Target, a sporulation-control protein from Bacillaceae: MFSKLMCRFGIGATKIDLVLNKKEFRPGDVIKGEYELTGGRVEQKLKRIETDLLQYEDNRSSVLHQNTILSSSTMKANEQRTIHFSCRLSDAFPPSSEKVSYKFVTRLVFDDGVNSVDHDEFQILV

Starting antibody Fv, heavy and light variable domains: VH: QVQLVQSGAEVKKPGASVKVSCKASGYTSRNDLINWMRQAPGQGLEWMGWISIGNDRLKYADKFQGRVTFTLDTSISTAYMELSRLRSDDTAVYYCARSTVLNLYFPYWGQGTLVTVSS VL: DVVMTQSPLSLPVTLGQPASISCRSSQSVTDSNGNSDLHWYLQKPGQSPQLLIYKASNRASGVPDRFSGSGSGTDFTLKISRVEAEDVGVYYCMQSFHSPHTFGQGTKLEIK

Folding the sequences together gives this model.
């Protein structure tokens, strides 16, 4: 009871980390990596994993892509799980510069409304 | 609300060049692409390439490499497609259409520009 | 180039009846995540093409829910559950997974 209540406030919840195979890419590349999930103190039912590709441009942000993986699976306490990730860049993507930067923002959403969030920066070379 | 308005119909002789304009109204960003397609009378659609609004990148379909030039005038939000050394089989309606760098499908099309090449 | 083959090329349909259009690509247009860069357009008589379905199954804004798309890999289908008079025109599939982007030859839908 108490541990489930603390997870609703994010304490001891399942965590997600997107681990990219590399941090530098070229236009036209496929970005590959893994979602690494680490179970928390109590069992939680997964609802979905959402990953946004964000571009930052002169203090503005844009969502370029939204990828959603639906799940009805349960994460046991202290369980480790790995899920494949990929994102295809078109050959039209602008390279990174002093004014243009990129990152993925990943949210792990549970049935009870608690979210786990991760940020992963990367570069697009010329 | 994005609108793409193209220049009017043109009649050209073989060997000439044509320059079709495509004026975009509404929001544009550096991630927007202007794509060019053509459609010969009674035929299907053919993709010719794209130009990026926000950077120096462009791509020509190999079939048109060496004959087509895409340019932009950002001060008036207008993209141009110039096709040189025209032949009679270049007679077609030419369309511009908007996509983004990631979403390579076309929710917005211009009205089309008929280019007729005849002697 | 990836060849997109539509079937049928001519589709006479009775008003109110369902219609189905097949699109087959010579190479897969589906990525490793299962996302397909396969799109459907309708060109009504005398008009520019308009987007109906993007990424195999997503309806574009303003497109009625009687239109649906499905498929993956090399085989895709557009379905119209109940054909209306305003659905007359030529339907094109397009792939944008490979360069150059290529269109099917078109399916002309007519009310018989």
């Amino acid at each position: 009871m108490f541990s489930k209540l603390m997870c609703r406030f994010g304490i001891g919840a399942t965590k997600i980390d997107l681990v990219l195979n590399k941090k530098e890419f070229r236009p036209g590349d496929v970005i590959k990596g893994e979602y690494e999930l680490t179970g928390g103190r109590v069992e939680q039912k997964l609802k979905r994993i959402e990953t946004d590709l964000l571009q930052y441009e002169d203090n503005r942000s844009s969502v370029l892509h939204q990828n959603t993986i639906l799940s009805s699976s349960t994460m046991k306490a202290n369980e480790q799980r790995t899920i494949h990730f990929s994102c295809r860049l078109s050959d039209a993507f602008p390279p990174s510069s002093e004014k243009v930067s990129y990152k993925f923002v990943t949210r792990l959403v549970f049935d009870d409304g608690v979210n786990s969030v991760d940020h992963d920066e990367f570069q697009i070379l010329v | 609300q994005v609108q793409l308005v193209q220049s009017g119909a043109e009649v050209k002789k073989p060997g000439a060049s044509v320059k079709v304009s495509c004026k975009a109204s509404g929001y544009t960003s550096r991630n927007d692409l202007i794509n060019w397609m053509r459609q010969a009378p009674g035929q299907g659609l053919e993709w010719m390439g794209w130009i990026s609004i926000g950077n120096d990148r462009l791509k020509y379909a190999d079939k048109f490499q060496g004959r087509v030039t895409f340019t932009l005038d950002t001060s008036i939000s207008t993209a141009y497609m110039e096709l040189s050394r025209l032949r009679s089989d270049d007679t077609a309606v030419y369309y511009c259409a908007r996509s983004t760098v990631l979403n390579l499908y076309f929710p917005y099309w211009g009205q089309g520009t008929l280019v007729t090449v005849s002697s | 180039d990836v060849v997109m083959t539509q079937s049928p090329l001519s589709l006479p349909v009775t008003l109110g009846q369902p219609a189905s259009i097949s699109c087959r690509s010579s190479q897969s247009v589906t990525d490793s995540n299962g996302n397909s860069d396969l799109h459907w357009y309708l060109q009504k008589p005398g008009q520019s093409p308009q987007l109906l379905i993007y990424k195999a199954s997503n309806r574009a804004s303003g497109v009625p829910d009687r239109f649906s798309g499905s498929g993956s890999g090399t085989d895709f289908t557009l379905k119209i559950s109940r054909v209306e008079a305003e659905d007359v025109g030529v339907y094109y599939c397009m792939q944008s997974f490979h360069s150059p982007h290529t269109f099917g030859q078109g399916t002309k839908l007519e009310i018989k």

The site combined a stretch of target strands, including K32, Q55, E57, L64, H84, S86 and R88, with the loop running from S90 to P95. In the starting design, the heavy chain covered that loop and reached across to target Q55, E57 and L64, while the light chain lay along target S86 and R88. Residues were numbered sequentially along each chain, without an antibody numbering scheme. All structures and binding outcomes described here were computed, and none was measured.

The first design carried heavy W50->N in CDR-H2, replacing a tryptophan that rested against target D91 and A92. Predicted affinity fell steeply, and the starting design was kept. The variant could not be placed on the target with confidence, so its contacts were unknown. A small polar amide probably could not replace the broad surface that the indole ring offered the target loop.

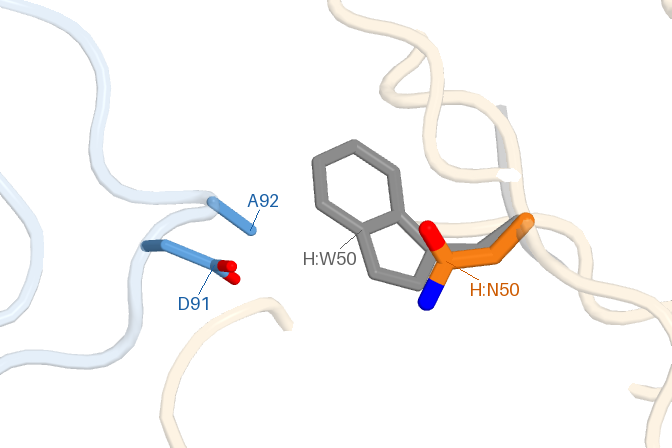
Heavy W50->N is laid onto the earlier pose near target D91 and A92, with the old side chain in gray, the new one in orange and target residues in blue. Here and below, any dashes link polar atoms that lie close in one sampled model; the description keeps to bonds found in a majority of the models.

Heavy W50->K exchanged the same tryptophan, with its contacts to target D91 and A92, for a long, positively charged side chain. This design ranked far worse than the start and gave no reliable binding geometry. Lysine could in principle have paired with target D91, but a flexible chain was apparently a poor substitute for a flat, rigid ring.

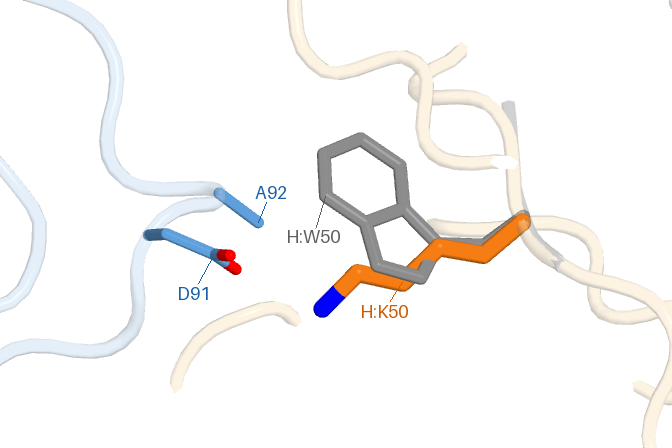
Heavy W50->K is superimposed on the earlier pose beside target D91 and A92.

In CDR-L1, light S32->D replaced a serine that hydrogen-bonded to target S86. The calculation favored the mutation, and this became the best design so far. The aspartate formed a salt bridge with target K32 in place of the serine's bond, and neighboring light N33 lost its bond to the side chain of target S86. Pairing an acid with the target lysine seemed to be worth more than the neutral hydrogen bonds given up.

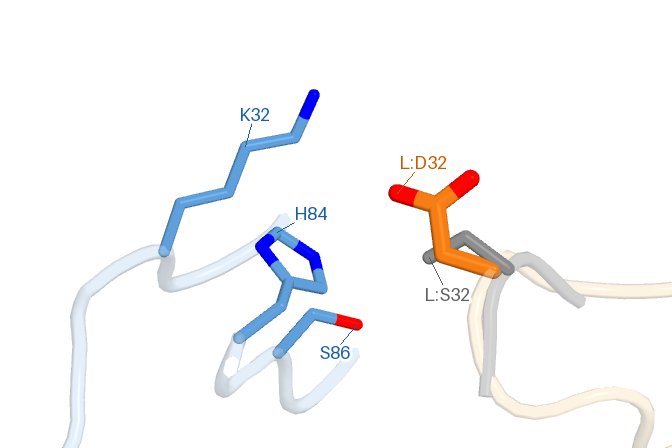
Light S32->D is shown with target K32, H84 and S86.

On that background, heavy W50->L and heavy N55->I were made together. The tryptophan had lain against target D91 and A92, and the asparagine against target P94. The pair was strongly disfavored by the calculation and was dropped. No dependable pose emerged, and the effects of the two mutations could not be separated. Given the earlier results at heavy 50, loss of the tryptophan was a plausible cause, even with a hydrophobic replacement.

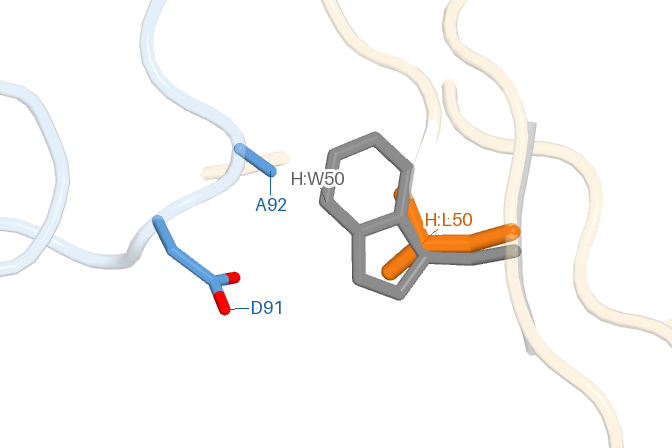
Heavy W50->L is shown next to target D91 and A92.

Light F97->L, in CDR-L3, altered a residue that leaned on target R88 and also hydrogen-bonded to it through its own backbone. The design ranked worse than the best so far, so phenylalanine stayed. Leucine preserved both kinds of contact, and light N33 regained its bond to the target S86 side chain, so the contacts did not explain the decline. One possibility was that an aromatic face suited the arginine's flat, charged group better than an aliphatic side chain did.

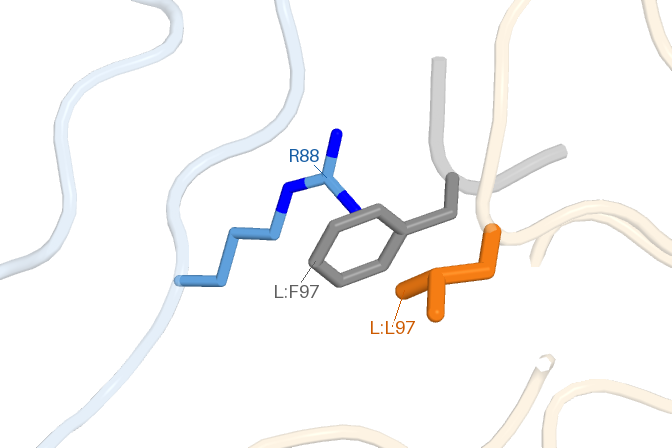
Light F97->L is drawn alongside target R88.

Heavy N55->Y put an aromatic residue where asparagine had touched target P94. Predicted affinity rose, and the tyrosine was carried forward with light D32. It kept the contact with target P94 and added a hydrogen bond to target E57, while light D32 picked up a bond to target S86. Aromatic rings often sit well against proline, so the ring may have mattered as much as the new bonds, or more.

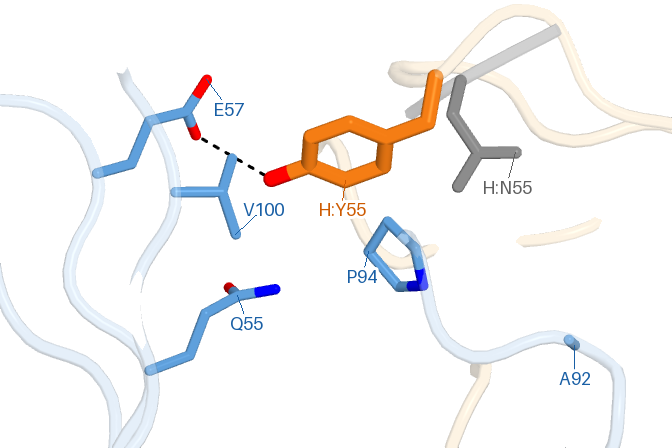
Heavy N55->Y appears among target Q55, E57, A92, P94 and V100.

Light N33->D placed a charge on a residue that had hydrogen-bonded to the backbone of target S86. The calculation disfavored it, and the asparagine was retained. The aspartate bonded to target H84 and S86 but gave up the backbone bond, and light D32 lost its own bond to target S86. Unlike asparagine, a charged aspartate has no side-chain hydrogen to donate, and the change may have unsettled the way the two adjacent light residues shared the target strand.

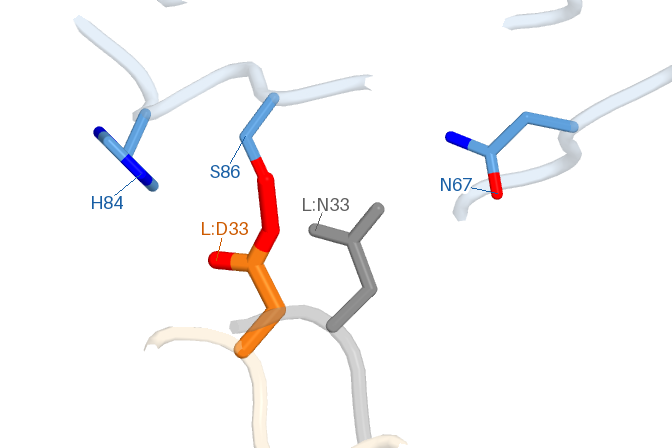
Light N33->D is shown with target N67, H84 and S86.

The next design combined heavy L102->S in CDR-H3 with light D32->E. The leucine had contacted target L64, H65 and F93, and the aspartate had held a salt bridge to target K32 and a hydrogen bond to target S86. The combination ranked better, and both mutations entered the best design so far.

Heavy S102 no longer reached target H65, but it stayed against target L64 and F93 and hydrogen-bonded to the L64 backbone. Light E32 kept the aspartate's interactions, added a bond to target H84 and packed against target S86. Elsewhere, a salt bridge between light D37 and target R88 was lost. The gain could have come from glutamate's longer reach, serine's backbone bond or both, since neither mutation was tried alone.

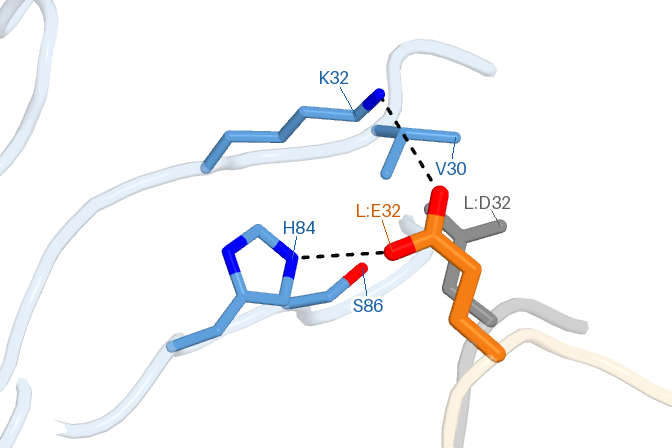
Light D32->E is shown among target V30, K32, H84 and S86.

In CDR-H1, heavy N31->W replaced an asparagine that hydrogen-bonded to target Q55. Predicted affinity fell sharply, and the mutation was not kept. The tryptophan spread over target Q55, S62 and L64, and heavy V101 gained contact with target F93, but the hydrogen bond was gone. This spot appeared to need a specific polar partner for the glutamine more than it needed extra surface.

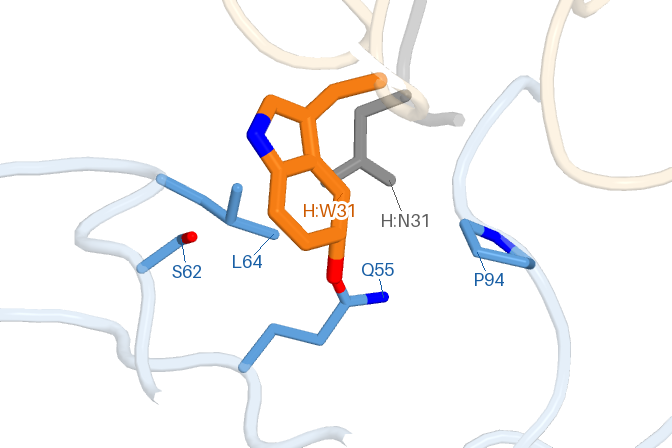
Heavy N31->W is drawn with target Q55, S62, L64 and P94.

Light N33->H tried an imidazole ring in place of the amide bonded to the target S86 backbone. This design ranked worse and was set aside. Histidine kept that bond and both touched and hydrogen-bonded to target N67, while heavy R57 and V101 gained contacts with target P94 and F93, respectively. However, light E32 lost its salt bridge to target K32 and its packing against target S86. As with aspartate at light 33, the cost may have come from disturbing the acidic residue next door.

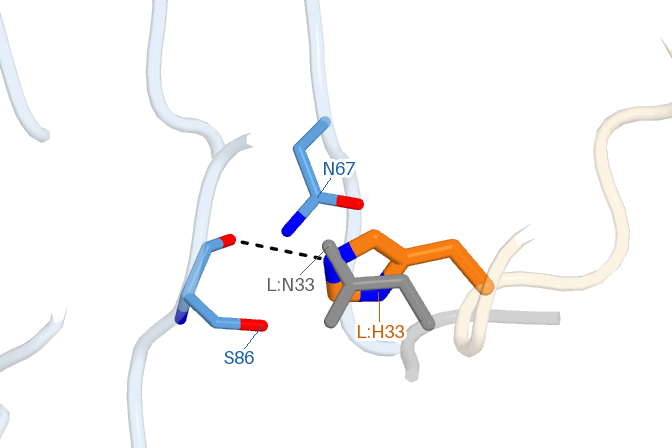
Light N33->H appears beside target N67 and S86.

Light E32->W removed the glutamate that paired with target K32, hydrogen-bonded to target H84 and S86, and lay against that serine. The mutation was disfavored by the calculation, leaving glutamate in place. Tryptophan rested on target K32 and S86 but made none of the polar interactions. Together with the earlier serine and aspartate comparison, this suggested that the patch rewarded negative charge more than bulk.

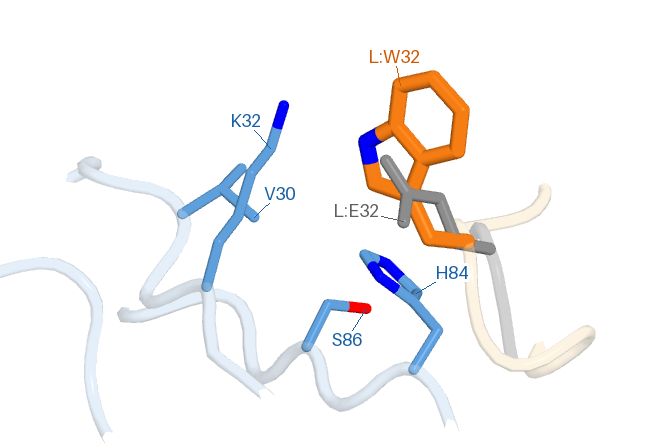
Light E32->W is shown with target V30, K32, H84 and S86.

Heavy R30->S shortened and neutralized a CDR-H1 residue that formed a salt bridge with target E57. Predicted affinity was about the same, and the best design so far kept its arginine. Serine hydrogen-bonded to target E57 instead, heavy Y55 came into contact with target V100, and heavy V101 met target L64 and F93. Either the salt bridge contributed little or these new contacts made up for it.

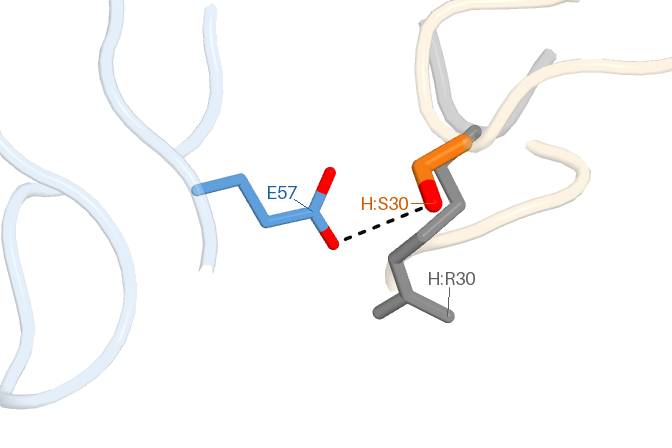
Heavy R30->S is drawn next to target E57.

Heavy W50->N was then paired with heavy V101->R. Both original residues touched target A92, and the valine's backbone also hydrogen-bonded to target S90. The design ranked far worse, and neither mutation was adopted. Its placement on the target was too uncertain to read contacts from. Because heavy W50->N alone had already caused a large predicted loss, the result said little about arginine at heavy 101.

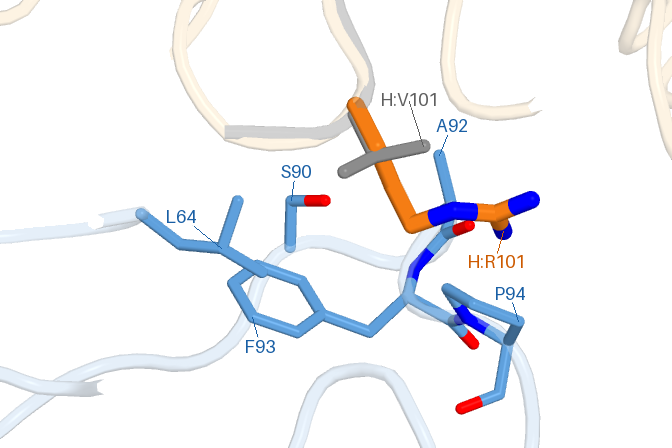
Heavy V101->R is laid onto the earlier pose among target L64, S90, A92, F93 and P94.

Another design joined heavy R30->K with heavy Y55->F. The arginine had paired with target E57, while the tyrosine had hydrogen-bonded to that glutamate and sat against target P94. The calculation showed no clear preference, so arginine and tyrosine stayed. Heavy K30 lay against target E57 and formed salt bridges with it and target D58. Heavy F55 contacted target E57, P94 and V100, and heavy R57 also reached target P94. The result fitted the idea that the ring at heavy 55 mattered more than its hydroxyl, although the lysine could have masked a loss.

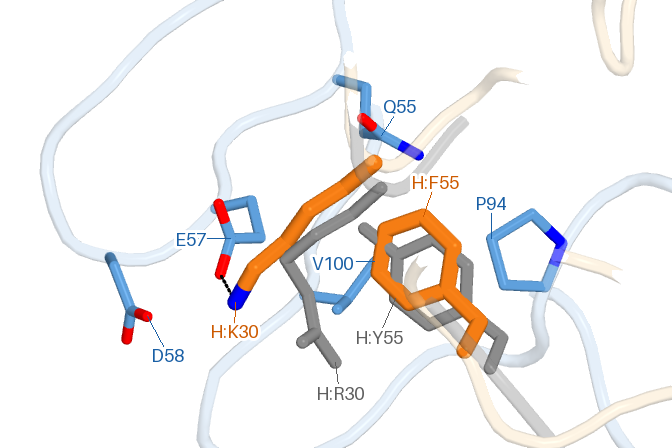
Heavy Y55->F and heavy R30->K are shown with target Q55, E57, D58, P94 and V100.

Heavy N31->D swapped the amide that bonded to target Q55 for an acid of nearly the same shape. The calculation strongly disfavored it, and asparagine remained. The aspartate only grazed target Q55 and S62, though heavy V101 gained contact with target F93. Both replacements at heavy 31 had lost the hydrogen bond despite their very different sizes, which pointed to that bond as the likely requirement. A negative charge in the vicinity of target E57 may have added to the penalty.

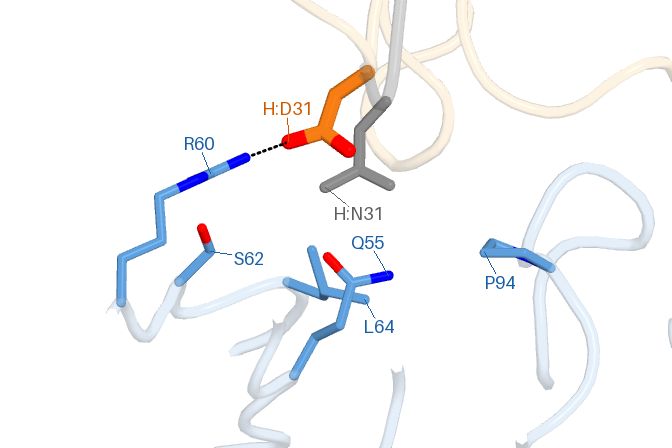
Heavy N31->D appears with target Q55, R60, S62, L64 and P94.

In CDR-L3, light S99->K lengthened a residue that made only glancing contact with target D91. The ranking was essentially unchanged, and the serine was kept. The lysine formed a salt bridge with target D91, and heavy V101 gained contact with target F93, but heavy K59 lost its own bridge to that aspartate. One lysine had apparently taken over from another with no net benefit.

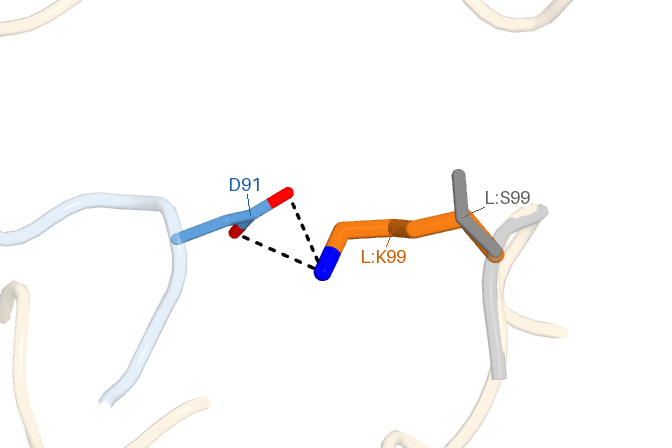
Light S99->K is shown beside target D91.

The best design overall carried heavy N55->Y, heavy L102->S and light S32->E, the last reached by way of aspartate. It ranked far better than the start, and its interface was predicted with confidence.

Final design: VH: QVQLVQSGAEVKKPGASVKVSCKASGYTSRNDLINWMRQAPGQGLEWMGWISIGYDRLKYADKFQGRVTFTLDTSISTAYMELSRLRSDDTAVYYCARSTVSNLYFPYWGQGTLVTVSS VL: DVVMTQSPLSLPVTLGQPASISCRSSQSVTDENGNSDLHWYLQKPGQSPQLLIYKASNRASGVPDRFSGSGSGTDFTLKISRVEAEDVGVYYCMQSFHSPHTFGQGTKLEIK

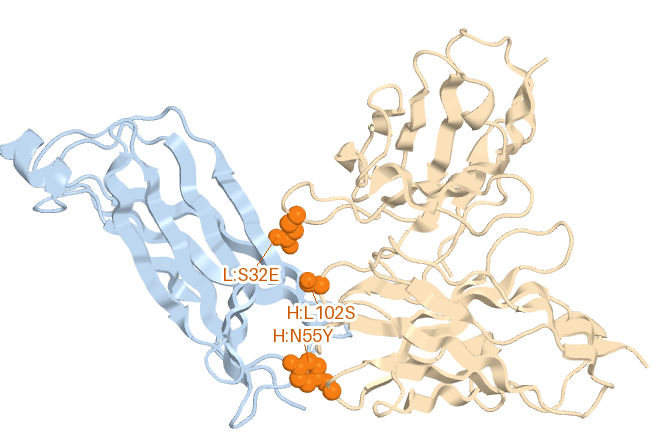
The whole final complex is shown with the target in pale blue, the binder in pale orange and the side chains that differ from the start as orange spheres.

Taken together, the predictions favored a binder that met the target loop with aromatic rings and the neighboring strands mostly with well-matched polar groups. On the heavy chain, that meant tryptophan at 50 against target A92, asparagine at 31 bonded to target Q55, and an aromatic residue at 55 against target P94. On the light chain, it meant an acid at 32 facing target K32, asparagine at 33 on the target S86 backbone, and phenylalanine at 97 against target R88. Serine at heavy 102, bonded to the target L64 backbone, was supported only in combination with light E32. Heavy 30 was more permissive, with each residue tried there finding a polar interaction with target E57.

The predictions argued most strongly against replacing heavy W50 or heavy N31. They also disfavored trading polar interactions for bulk at light 32, putting aspartate or histidine at light 33, and exchanging the ring at light 97 for leucine. A second lysine near target D91 brought no predicted gain, so a single positive partner there appeared to be enough.